# Fitting a minibinder to a four-helix bundle

How do you grip a surface where oily side chains lie among arginines and exposed backbone? Covering the oily parts is favorable, but each polar group that loses its water needs a new partner. That is the problem posed by our target, a four-helix bundle protein from Hyphomicrobiales.

The target sequence: MDKKSEPIRDYRDLIVWQEAMDIAEDVYRLTKQLPRDELFGMASQLRRCAASIPANIAEGWGRGQRRPFIQFLRIAQGSLKELETHLALCVRVSLLESSEVSRVNERCSRLGKRLVQYVRSLDIGPEP

Our starting minibinder, 91 residues long: SDDDDADDRALFRRLFPDPADYREYFEPLSNEEVRRVFRYTLSAIAEVFSTVFDEAEEEGDGDEDDEDAIFERALAALRERVAAWIRARRQ

This is the structural model for those sequences.
């Protein structure tokens, strides 16, 4: 049996993708606790930006070349910052308690540092 | 595209600044083979940088000068991982 053409499994091996998926899972769990009148408000926004992070990492991987990959990593970074902002707002307006978001905030901080270094490593190429 | 292929090769010239190394590892490769090395490199970056930065945190507090030194250690480790991977596929 020949396994030479296995599809896209390598993005699933990326630590940054795995961490982004863990964050998205936490966010979906947290948003089930939000009041029903936030279903199309904050819950929708949190879920959208959380899912965007691993999706953009995977799409960058699928492009398979440096400049497109950097572009998609930067989009993932933006979604991560948006997610952190929304979580902070939820705490400030008492939609969530600080203790409820502490784990996902720690994961966001760690992923943010790794994404910065990932982009930096790809952006060391020679200037033309 | 040809521009993207040239850009990928430019990254590897920076990663392997000794021209003899670039000539040995990358000049024999087709653009398709370089794309495969690049895909491996994407995986390796995530692993190497995570490991090197985790080790540096255990050694002490990070400051900005230390982060550049840590980054350079990560690049050196990445260079070795990529070279070893190319050698293994050739031989």

All structures here are modeled, and the effects on binding are estimates that no experiment has checked. Each trial alters the current lead, the best design up to that point.

## Trial 1: L42F

We begin in the binder's third helix, where L42 nestles against target W61, F69, Y118 and L122. Carrying L42F, the binder is predicted to bind less well than the starting design. The ring leaves the side of target Y118 and reaches Q65 and R66, while binder D7 and L11 lose some packing. The extra bulk probably crowds the site.

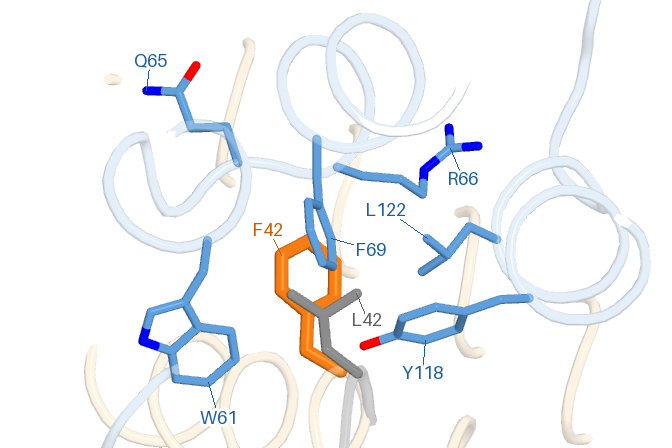
L42F among target W61, Q65, R66, F69, Y118 and L122, with the old side chain gray, the new one orange and target residues blue. Only one of the repeated predictions is pictured each time, with dashes for its possible hydrogen bonds; some don't hold up in repeat predictions, and the text doesn't count them.

## Trial 2: F53V

Further along that helix, F53 rests on target Q117. With F53V, predicted affinity is neither gained nor lost, and the lead stands. Valine only grazes Q117, which suggests that the ring's contact is worth little.

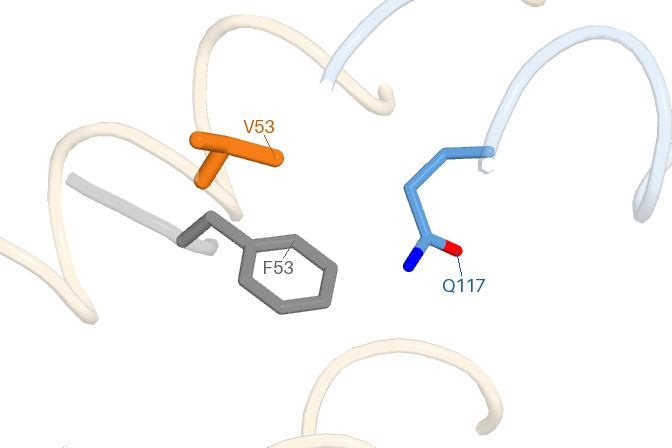
F53V beside target Q117.

## Trial 3: R39Y and F71D

Binder R39, in helix 3, lies against target W61 and hydrogen-bonds to its backbone; F71, in helix 4, covers target R120 and S121. Together, R39Y and F71D are a computed loss for binding. Tyrosine touches target W61 and G64 without the hydrogen bond, and aspartate hardly reaches the target. Either change could be responsible.

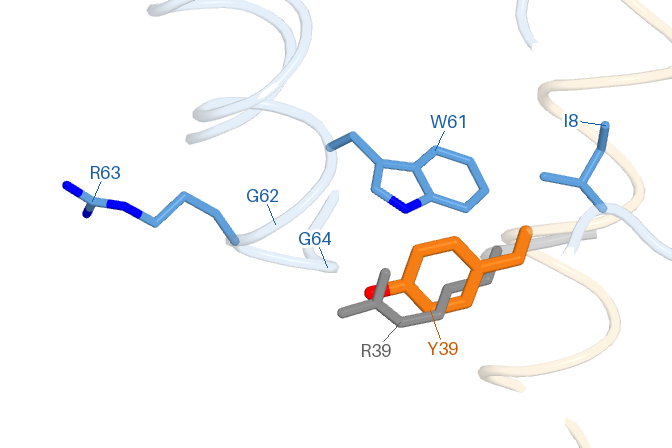
R39Y near target I8, W61, G62, R63 and G64.

## Trial 4: R39N

Now R39N alone replaces that partner of target W61. The modeled interface is likely worse than the current lead's. Asparagine merely brushes target G64, apparently too short to supply arginine's packing or hydrogen bond.

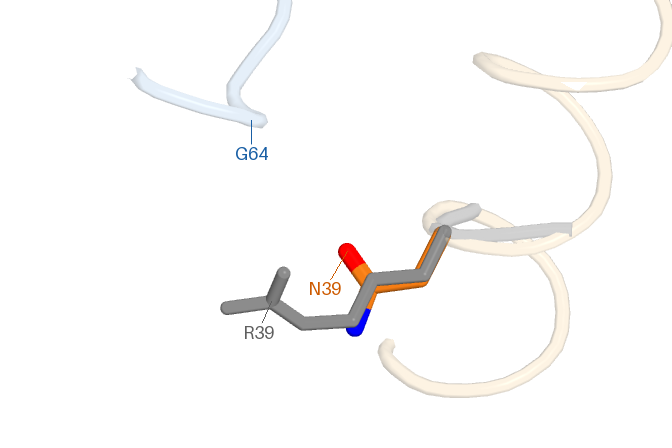
R39N near target G64, with the old binder overlaid on the new pose.

## Trial 5: L11W

Over in helix 1, binder L11 sits against target R66, L122 and I124. On the predictions, I'd call L11W a winner by a wide margin, and it becomes the current lead. Tryptophan keeps those neighbors, adds target S121, and hydrogen-bonds to the backbone of S121 and L122. Its likely advantage is that it combines a broad nonpolar face with a ring NH, a donor that leucine lacks.

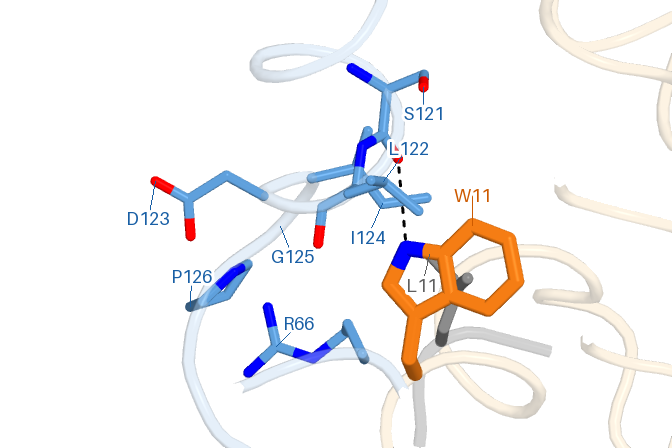
L11W with target R66 and the stretch from S121 to P126.

## Trial 6: I45V and T51Y

In helix 3, I45 contacts target Y118, S121 and L122, while T51 has no lasting partner. Carrying I45V and T51Y, the binder is expected to bind more weakly than the current lead. Valine retains only Y118, and tyrosine just skims target I15. Lost packing at position 45 is a plausible cause, though we cannot separate the two changes.

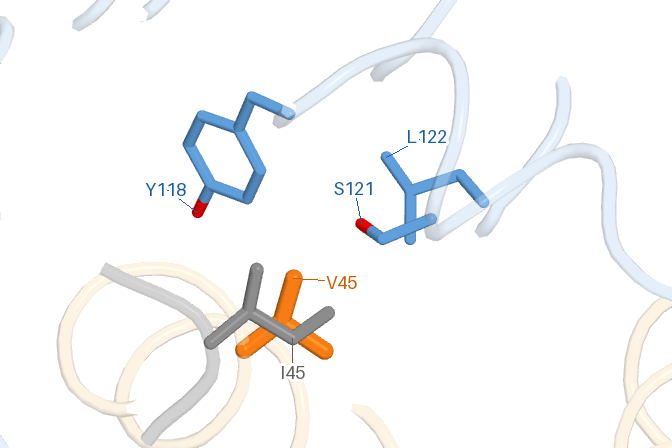
I45V facing target Y118, S121 and L122.

## Trial 7: S50A and F53Y

Binder S50 hydrogen-bonds to target R114, and one turn along, F53 leans on target Q117. As a result of S50A and F53Y, predicted affinity rises, and we carry both forward. Alanine trades the hydrogen bond for contact with target I15, while tyrosine stays on Q117. Binder A46 also meets target Y118, and binder E67 forms a salt bridge with target R120. The helices may be seating better, but neither change can claim the credit alone.

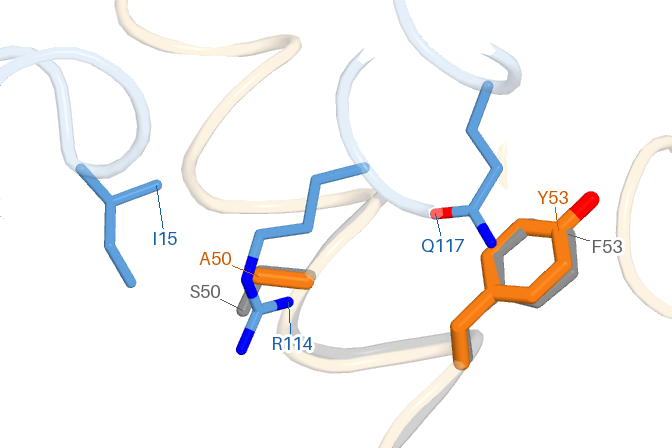
S50A and F53Y with target I15, R114 and Q117.

## Trial 8: A50Y

Stay with that alanine, which touches target I15. A50Y is a predicted loss for binding. Tyrosine reaches both I15 and R114 on the target, yet binder A46 parts from target Y118. I suspect the large ring props the helix away from the surface.

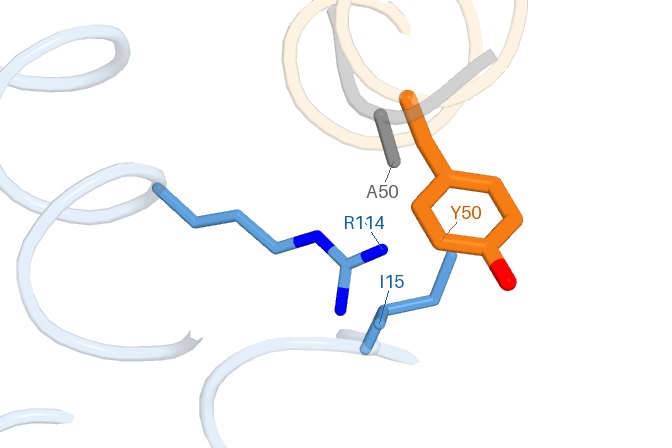
A50Y beside target I15 and R114.

## Trial 9: F71N

In the current lead, F71 spans target R120, S121 and I124. With F71N, the modeled interface is likely far worse. Asparagine finds no stable partner, and the salt bridge from binder D68 to target R120 disappears. The ring seems both to cover this patch and to support the neighboring charge pair.

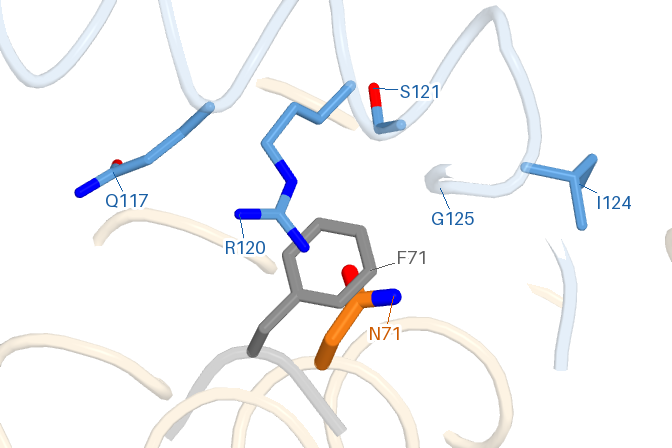
F71N near target Q117, R120, S121, I124 and G125.

## Trial 10: L42V

We return to binder L42, now against target W61, F69 and L122. I'd call L42V neutral for predicted binding, so leucine stays. Of those three, valine touches only F69, though its backbone still hydrogen-bonds to target Y118. This position apparently tolerates a smaller side chain more readily than a larger one.

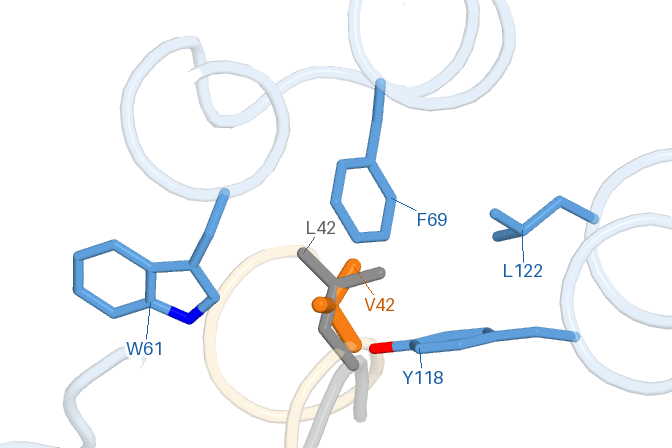
L42V among target W61, F69, Y118 and L122.

## Trial 11: R39N and R89S

Binder R39 holds target W61, while R89, in helix 4, lightly touches target S5 and E6. Carrying R39N and R89S, the binder falls behind the current lead in computed binding. Asparagine loses the hydrogen bond to W61, and serine keeps no regular contact. R39N was unfavorable alone, so it may suffice to explain this result.

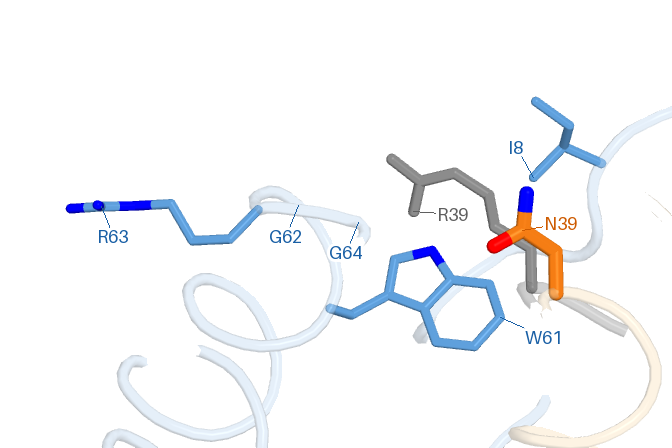
R39N with target I8 and W61 through G64.

## Trial 12: F71E

This change puts glutamate where the binder's ring meets target R120, S121 and I124. As a result of F71E, predicted affinity drops sharply. Glutamate makes only glancing contact with R120 and I124, and binder D68 again loses its salt bridge. Even beside an arginine, a negative charge appears to be a poor substitute for nonpolar surface.

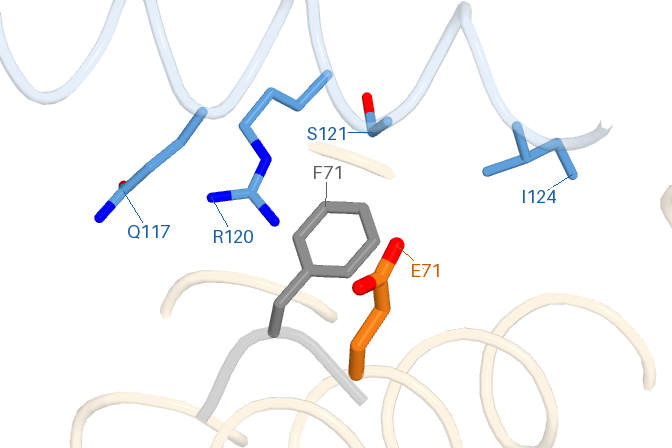
F71E near target Q117, R120, S121 and I124.

## Trial 13: D8S

In helix 1, D8 lies against target Q65, hydrogen-bonding to it and to the backbone of R66. D8S is binding-neutral in the model, and the lead stands. Serine gives up both bonds, and binder D5 loses its own to Q65. Perhaps water competes so well for these groups that their bonds add little.

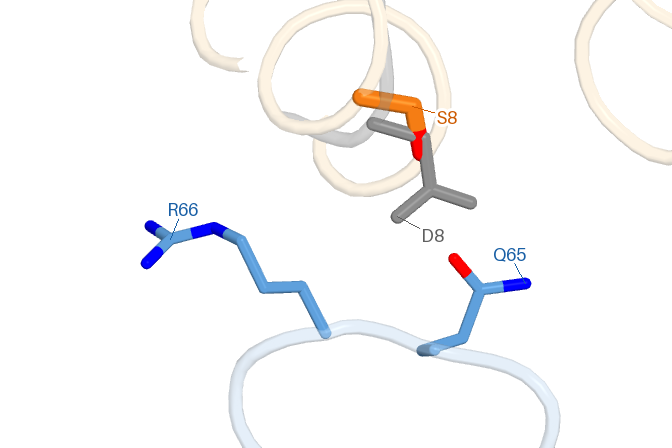
D8S beside target Q65 and R66.

## Trial 14: R35G

Binder R35, in helix 3, makes light contact with target Q65. With R35G, the predicted interface is likely worse than the current lead's. Glycine has no steady partner, and binder D5 and D8 lose their hydrogen bonds to Q65. Similar losses were tolerated with D8S, so the contacts explain little; glycine's flexibility may loosen the helix.

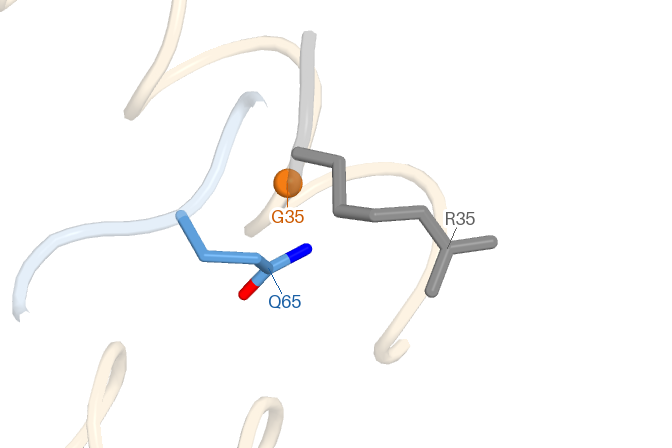
R35G near target Q65.

## Trial 15: R39E

Here we reverse the charge of binder R39, the hydrogen-bond donor to target W61. I'd call R39E a loser for modeled binding. Glutamate only skirts target I8 and W61 and cannot donate to a backbone carbonyl. Tyrosine and asparagine lose the same bond, making that a likely common cause.

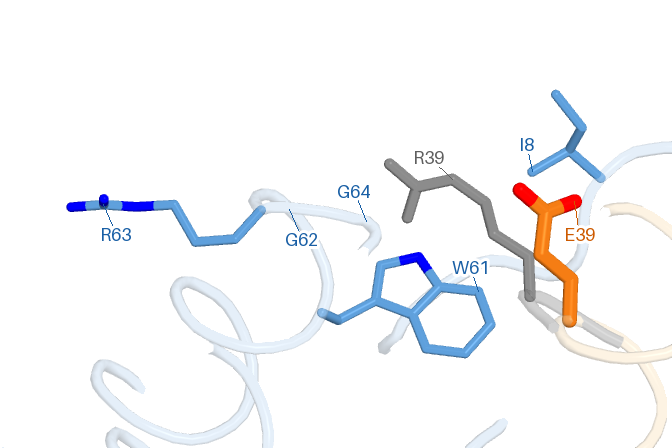
R39E with target I8 and W61 through G64.

## Trial 16: S43W

Binder S43, in helix 3, touches R9 in a target loop. Carrying S43W, the binder improves in predicted binding and becomes the current lead. Tryptophan keeps R9, extends over target D13 and L14, and hydrogen-bonds to the backbone of D13. As at position 11, the benefit probably comes from wider packing combined with a bond to exposed backbone.

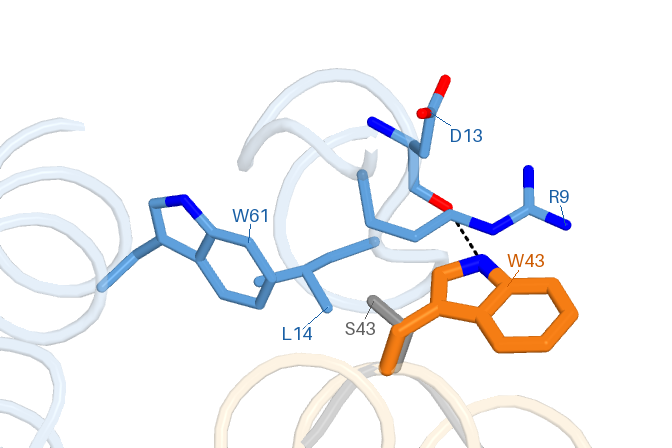
S43W among target R9, D13, L14 and W61.

## Trial 17: W85I

In helix 4, W85 grazes target E6. With W85I, expected affinity is about the same, and the lead stands. Isoleucine has no consistent contact, and binder W11 and F38 shed some of theirs at no evident cost. Position 85 seems peripheral to the interface.

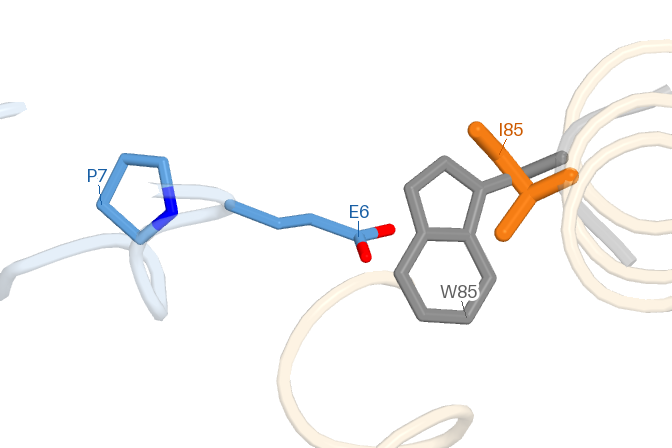
W85I near target E6 and P7.

## What this target wants from a binder

The best design overall comes from trial 16 and carries L11W, S43W, S50A and F53Y. It is predicted to bind far better than the start, with a confidently modeled interface.

Its sequence: SDDDDADDRAWFRRLFPDPADYREYFEPLSNEEVRRVFRYTLWAIAEVFATVYDEAEEEGDGDEDDEDAIFERALAALRERVAAWIRARRQ

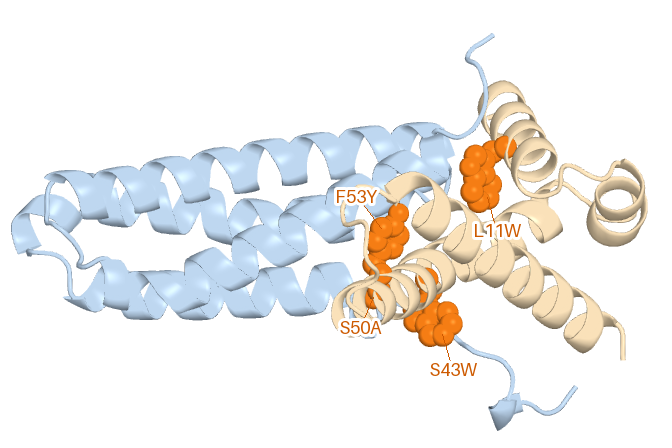
The final complex, with the target pale blue, the binder pale orange and side chains that differ from the start as orange spheres.

The predictions favor tryptophan at binder positions 11 and 43, where it can cover surface and hydrogen-bond to target backbone. They favor phenylalanine at 71, across target R120, S121 and I124, and arginine at 39, reaching the backbone of target W61.

Along the binder's third helix, they prefer a modest aliphatic residue at 42, alanine at 50 paired with tyrosine at 53, and, tentatively, isoleucine at 45. Acidic binder residues pair with target arginines around this core, although no trial replaces them. Binder positions 8, 53 and 85 each tolerate a smaller residue.

What the predictions advise against is a large ring at 42 or 50, glycine at 35, losing the long donor at 39 and, above all, a small polar or acidic side chain at 71.